# Editing an antibody Fv against a phage protein

The target was a phage protein: MITKESRFRVIGGETASFNIGDVIRPVKFINNKWMIGHNYRQSLPFNELEDGTYECVSDVSGKLLAKIERIK

The starting Fv, with VH and VL each numbered sequentially, was: VH: QVQLVQSGAEVKKPGASVKVSCKASGYTFTSYNMNWVRQAPGQGLEWIGVINPERDKTWLDQKFKDRVTITVDKSTSTAYMELSSLRSEDTAVYYCARSDKEYYLLDYWGQGTLVTVSS VL: EIVLTQSPATLSLSPGERATLSCRASESLGNFPYSFLNWFQQKPGQPPKLLIHAASTLASGVPSRFSGSGSGTDFTLTISSLEPEDFAVYFCQQRRGSRKTFGGGTKVEIK

This is the structural model for those sequences.
Amino acid sequence: MITKESRFRVIGGETASFNIGDVIRPVKFINNKWMIGHNYRQSLPFNELEDGTYECVSDVSGKLLAKIERIK
Amino acid sequence: QVQLVQSGAEVKKPGASVKVSCKASGYTFTSYNMNWVRQAPGQGLEWIGVINPERDKTWLDQKFKDRVTITVDKSTSTAYMELSSLRSEDTAVYYCARSDKEYYLLDYWGQGTLVTVSS
Amino acid sequence: EIVLTQSPATLSLSPGERATLSCRASESLGNFPYSFLNWFQQKPGQPPKLLIHAASTLASGVPSRFSGSGSGTDFTLTISSLEPEDFAVYFCQQRRGSRKTFGGGTKVEIK
């Protein structure tokens, strides 16, 4: 279960907002879904992948912004 | 070399259940995920769901969430899909297809299993 | 849910002709290198076979007469010169998260 205590590491993707190795967290709960990032203003939606990692995909462009793995 | 061999055709009545098997060989079973896709006669392809054998975790299309169970037996390298409460519109060829963990591509497919639901 | 709409439903062509198949997505699928749009070929009585992934990358063993292009919402599969074995149904397929969806297909048939 994902909670505000969950932690994730960025392992891929192409966005200036996150660097590979960054630790990010759920920061905003909107429409029954967590938004993940460093802070409230720098947060993205994310989807679980079939290998247990996650991807952040832009709502507007469909671009892969980050690939992340759960660490906590 | 990679081979996915499915169980034989089934004829069922409405309301029954069917369980289709997919035996994998030629690769490390837990290194890939297993998808189920169906195709009604003369129609397109419909994704049902995927299981990660290593994590023993499934993701299902919402349409099927209440009627489909996908499982694996790692000791026999076999995936199973069980569809319950069968209706005539469930008549289709059911395929297993593996997906990799890098690009999630459906690269190898089973031969298909025809399930016919008739009253 | 992302819907893929393929057109035309049927292409009637002769061997040696160029085939152009369209797939339109209801939401943007991004651009190179992350367009998660794939193409499959299916012959009668056979399972689908992967042809192209990431919109434009040929799968192993696929002849160079096949090519894919597009980004965003509009994608194209091109067969530069049809061979007899190319008369089949072609599906586009996308992935978002773990969920995969297919287009309705384009049947390429001999005129």

All structures and outcomes here were computed, so statements about binding describe predicted interface quality that no experiment has checked.

## Around the target's Glu50

The first mutant changed VH valine 50 to methionine, VH serine 99 to threonine and VL phenylalanine 36 to proline. The result was a large predicted loss, with no reliable model of the complex. Val50 had rested against the target's Glu50 and Ser99 had hydrogen-bonded to it, so larger residues may have crowded that glutamate, though the proline could also have distorted its loop. The starting design remained the current lead.

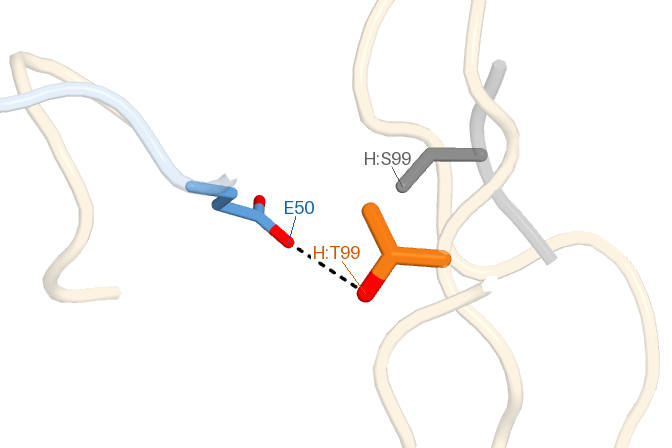
VH serine 99 to threonine beside target Glu50, with the old side chain gray, the new one orange and the target blue. Dashes in these pictures mark polar contacts in a single prediction; the text counts only contacts that most of the models share.

Next came VH asparagine 33 to glycine, a better predicted binder. Asn33 had hydrogen-bonded to both the side chain and backbone of target Glu50, which glycine only grazed. VH Trp59 also lost its bond to target Glu48. In exchange, VH Arg55 formed a salt bridge with Glu48, and VL Ser98 gained bonds to the backbone of both glutamates. Perhaps the extra room let this stretch settle differently. This mutant became the current lead.

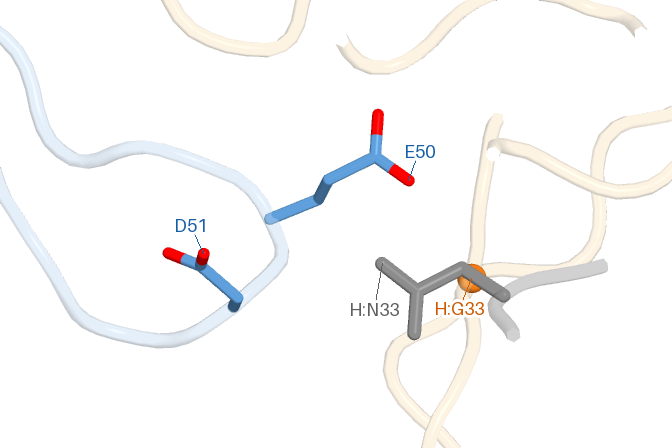
VH asparagine 33 to glycine, near target Glu50 and Asp51.

Changing VL lysine 100 to arginine left predicted binding about level. Either positive side chain formed a salt bridge with target Glu50, and new contacts to that glutamate from VH Asn52 and VL Ser98 brought no clear benefit. The edit was set aside.

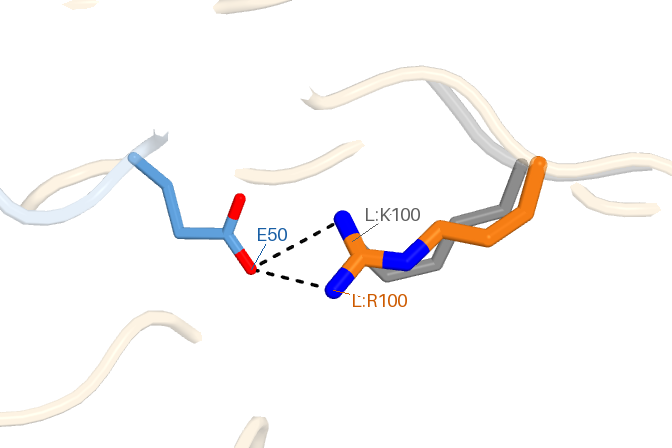
VL lysine 100 to arginine, beside target Glu50.

The same edit then returned with VH arginine 55 to lysine, VL serine 28 to arginine and VL serine 98 to tyrosine. Together they gave a predicted gain. Tyr98 bonded backbone to backbone with target Glu48 and lay against it, while VH Trp59 recovered its bond there. Lys55 gave up the salt bridge to Glu48, and Arg28 bonded to the target backbone at Val60 instead of Ser61. We cannot credit any one edit, and all four entered the current lead.

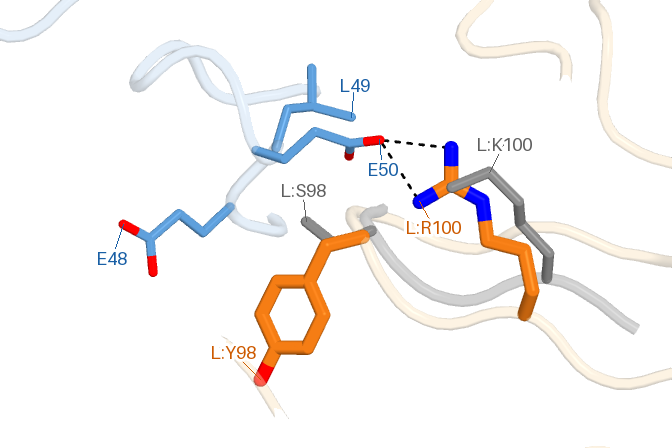
VL serine 98 to tyrosine and lysine 100 to arginine, with target Glu48, Leu49 and Glu50.

## Along the target's strands at Glu48 and Glu55

Another mutant combined VH serine 99 to methionine with three VL edits: arginine 96 to lysine, glycine 97 to glutamine and tyrosine 98 to histidine. It was expected to hurt badly, and its placement on the target was uncertain. The backbones of Gly97 and Tyr98 had held target Glu55 and Glu48, so reshaping that loop may have been costly. Methionine also lacked the hydroxyl that Ser99 had offered target Glu50.

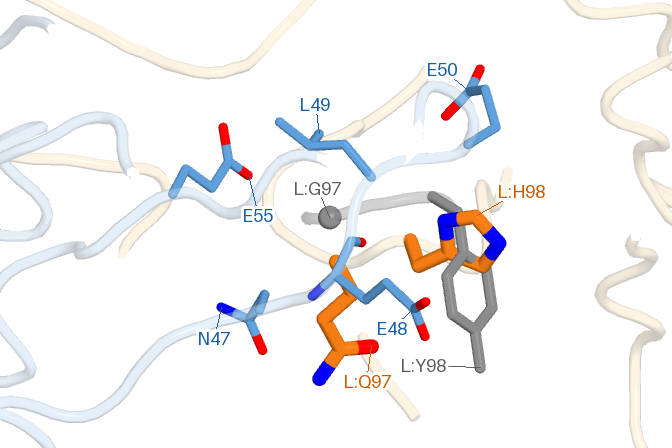
VL tyrosine 98 to histidine and glycine 97 to glutamine, overlaid on the earlier pose near target Glu48 and Glu55.

What about VH tryptophan 59 to leucine and tyrosine 104 to leucine, with VL tyrosine 34 to glycine and tyrosine 98 to asparagine? That was a far poorer predicted binder, again without a dependable structure. The four aromatic side chains had covered the target from Glu48 to Asp51 and at Leu64, and smaller residues probably could not replace that surface.

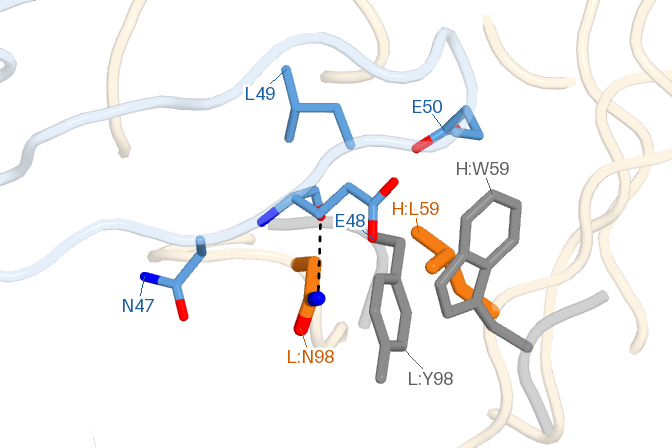
VH tryptophan 59 to leucine and VL tyrosine 98 to asparagine, with target Asn47 through Glu50.

VH tyrosine 104 to alanine came with VL arginine 28 to threonine, tyrosine 34 to tryptophan and arginine 96 to asparagine. A large predicted loss followed. Alanine gave up Tyr104's packing against target Leu49 and Asp51 and its hydrogen bonds to Asp51 and Lys67. VL's bonds from position 28 to target Val60 and from Gly97 to target Glu55 also vanished. Trp34 reached target Gly13 as well as Leu64, apparently too little compensation.

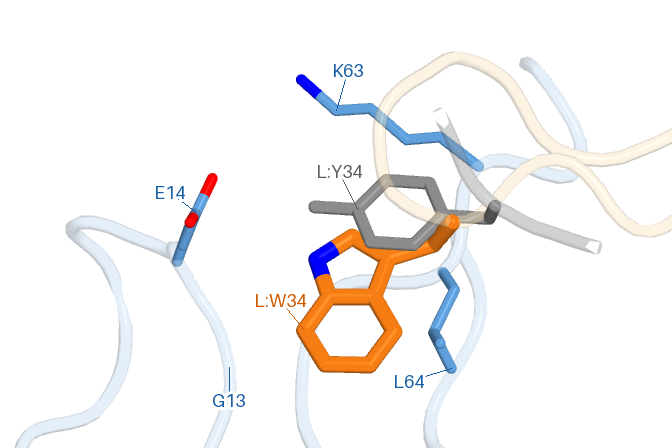
VL tyrosine 34 to tryptophan, among target Gly13, Glu14, Lys63 and Leu64.

On its own, VH tryptophan 59 to threonine was expected to hurt severely. The indole had lain across target Glu48 and Glu50 and donated a hydrogen bond to Glu48. Threonine made no lasting contact, the binder shifted, and VL Gly97 let go of target Glu55. From this single edit we can infer that Trp59 helped position both chains.

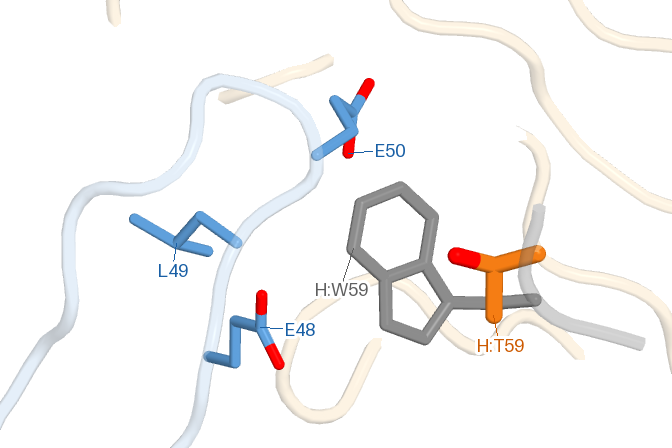
VH tryptophan 59 to threonine, beside target Glu48, Leu49 and Glu50.

Within VL, tyrosine 34 to leucine, arginine 96 to glutamine and tyrosine 98 to lysine made a much poorer predicted binder. Lys98 kept the backbone bond to target Glu48 and even added a salt bridge. But VH Trp59 lost its bond to that glutamate, and Leu34 did not hold target Leu64 as tyrosine had. Notice that a new charge pair was no guarantee of improvement.

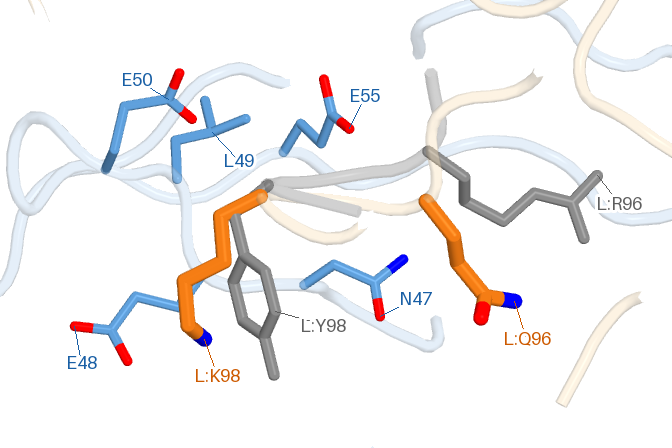
VL tyrosine 98 to lysine and arginine 96 to glutamine, with target Asn47 through Glu50 and Glu55.

## The first VL loop and VH Tyr104

VL phenylalanine 32 to tyrosine made essentially no difference to predicted binding. Neither ring stayed in contact with the target, so the added hydroxyl presumably had no partner there. The current lead still held only VH Gly33 and the four edits adopted together.

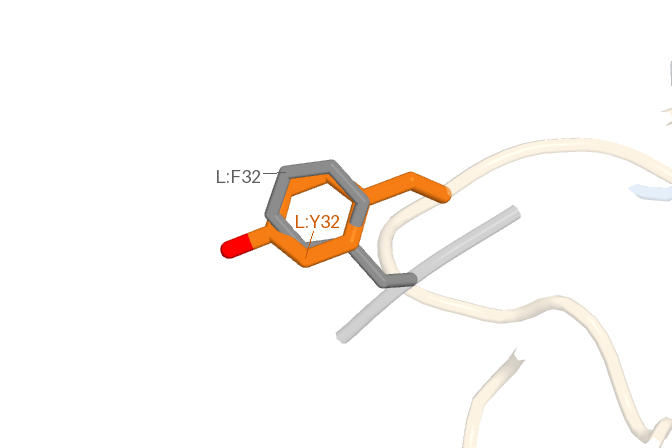
VL phenylalanine 32 to tyrosine, with no target residue near enough to draw.

Then VH tyrosine 104 to aspartate joined VL glycine 30 to threonine, phenylalanine 36 to isoleucine and tyrosine 98 to phenylalanine. The predicted loss was large, and no trustworthy complex emerged. Aspartate would put a negative charge near target Asp51, where tyrosine had made a hydrogen bond. Repulsion was plausible, although Phe36's ring against target Val57 was removed too.

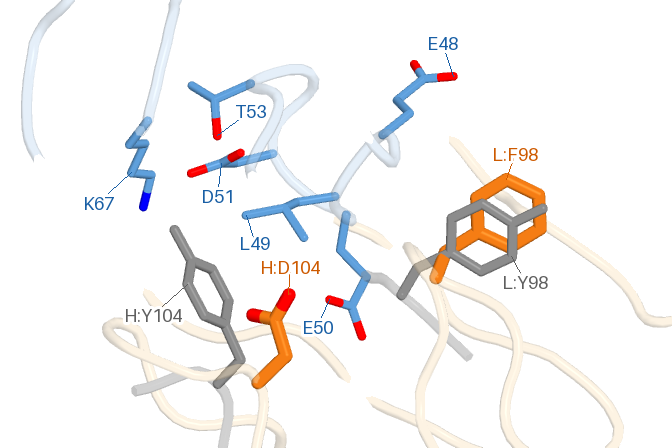
VH tyrosine 104 to aspartate and VL tyrosine 98 to phenylalanine, with target Glu48 through Asp51 and Lys67.

## The VH side of target Glu50 and Asp51

VH valine 50 to asparagine gave a poorer predicted binder. The amide did add a hydrogen bond to target Glu50, and neighbouring VH residues gained packing. However, VH Trp59 and VL Tyr98 lost their bonds to target Glu48, as did VL Gly97 to target Glu55. The local bond seemed to come at the expense of the wider network.

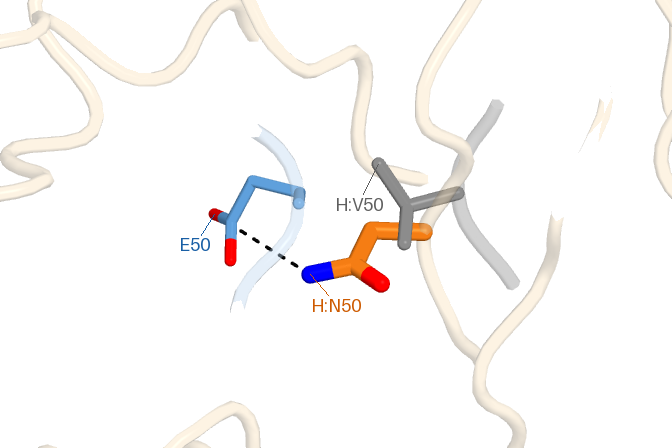
VH valine 50 to asparagine, next to target Glu50.

Combining VH valine 50 to phenylalanine, VH lysine 101 to arginine and VL tyrosine 34 to serine was expected to hurt greatly. Phe50 still lay against target Glu50, but Ser34 only brushed target Leu64, Arg101 had no stable partner, and VH Tyr104 stopped packing against target Asp51. Crowding at position 50 or the thinner packing could have been responsible.

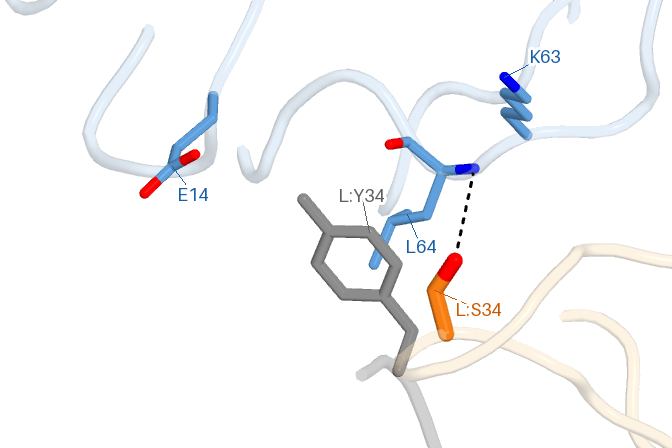
VL tyrosine 34 to serine, near target Glu14, Lys63 and Leu64.

A single edit, VH asparagine 52 to glutamate, produced a large predicted loss and left the binding mode unresolved. Asn52 had hydrogen-bonded to the backbone of target Glu50. Glutamate lacked the amide's donor group and would probably be repelled by target Glu50 and Asp51.

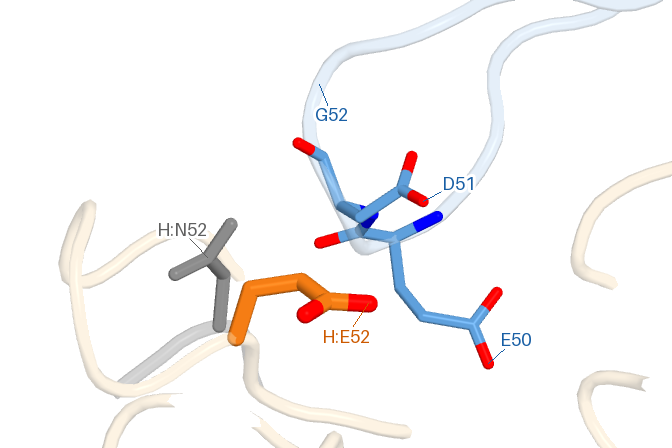
VH asparagine 52 to glutamate, overlaid on the earlier pose beside target Glu50, Asp51 and Gly52.

VH tyrosine 104 to histidine arrived with VL arginine 28 to phenylalanine, glycine 30 to glutamate and tyrosine 98 to phenylalanine. This was a far poorer predicted binder. Histidine preserved the contacts with target Leu49 and Asp51 but missed Lys67. Phe28 traded the bond to target Val60 for packing against Lys63, Glu30 found no partner, and neither Phe98 nor VH Trp59 bonded to target Glu48. Several broken bonds may have added up, and the current lead stood.

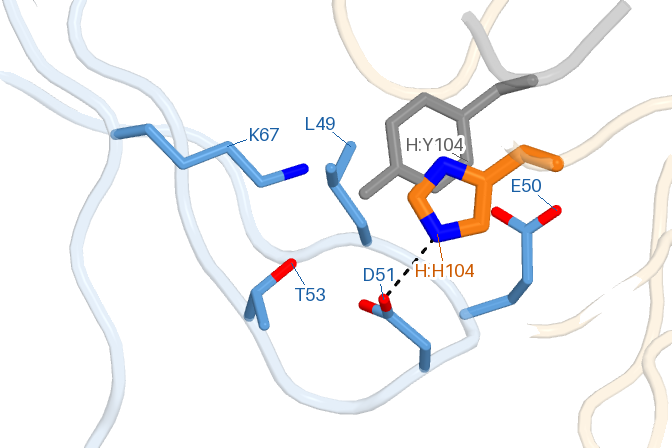
VH tyrosine 104 to histidine, with target Leu49, Asp51 and Lys67.

## The first VL loop and the third VH loop

Now consider VH glutamate 102 to lysine with VL phenylalanine 32 to tyrosine and proline 33 to leucine. These brought a predicted gain and were kept. Tyr32 settled against target Val57 and bonded backbone to backbone with Asp59. VL Asn31 paired likewise with target Asp59 and Val60 and touched Ser61, while VL Tyr34 left target Leu64. Neither Lys102 nor Leu33 held the target directly. Recall that Tyr32 alone had been neutral: removing proline may have freed the loop, and lysine may have suited the acidic site, but neither was tested separately.

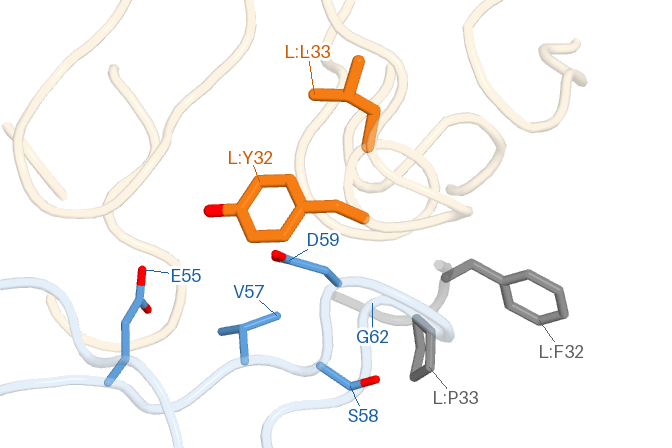
VL phenylalanine 32 to tyrosine and proline 33 to leucine near target Val57 and Asp59, with the old binder overlaid on the new pose.

That mutant was the best overall, and a far better predicted binder than the start: VH: QVQLVQSGAEVKKPGASVKVSCKASGYTFTSYGMNWVRQAPGQGLEWIGVINPEKDKTWLDQKFKDRVTITVDKSTSTAYMELSSLRSEDTAVYYCARSDKKYYLLDYWGQGTLVTVSS VL: EIVLTQSPATLSLSPGERATLSCRASERLGNYLYSFLNWFQQKPGQPPKLLIHAASTLASGVPSRFSGSGSGTDFTLTISSLEPEDFAVYFCQQRRGYRRTFGGGTKVEIK

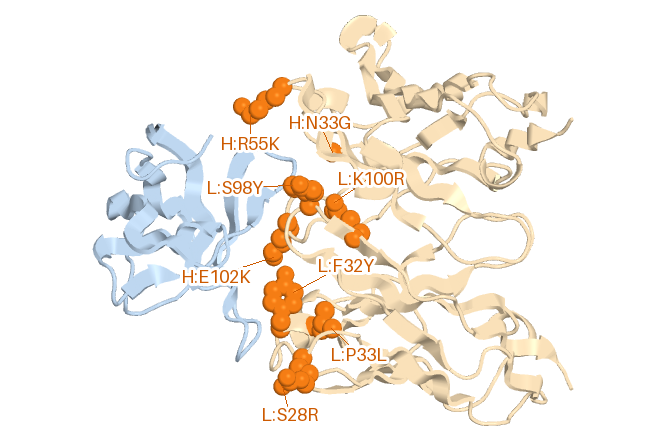
The whole final complex, with the target pale blue, the binder pale orange and side chains that differ from the start as orange spheres.

## The interface as a whole

So what did this target want? The predictions favored surrounding its acidic stretch, Glu48 to Asp51, with aromatic surfaces and hydrogen bonds from VH Trp59, VH Tyr104 and VL Tyr98, with the clearest evidence for Trp59. Close to target Glu50 they favored compact, uncharged VH residues: glycine at 33, valine at 50, asparagine at 52 and serine at 99. Positive side chains completed the site, with VH Lys57 and VL Arg100, Arg95 and Arg96 meeting target Glu48, Glu50, Glu55 and Asp59, respectively.

The predictions also favored backbone pairing between the first VL loop and target Asp59 and Val60, with VL Tyr32 and Phe36 against target Val57. They argued against putting acids near the acidic stretch, shrinking the central aromatics or accepting a new bond that disrupted its neighbours, and, less certainly, against enlarging VH positions 50 and 99.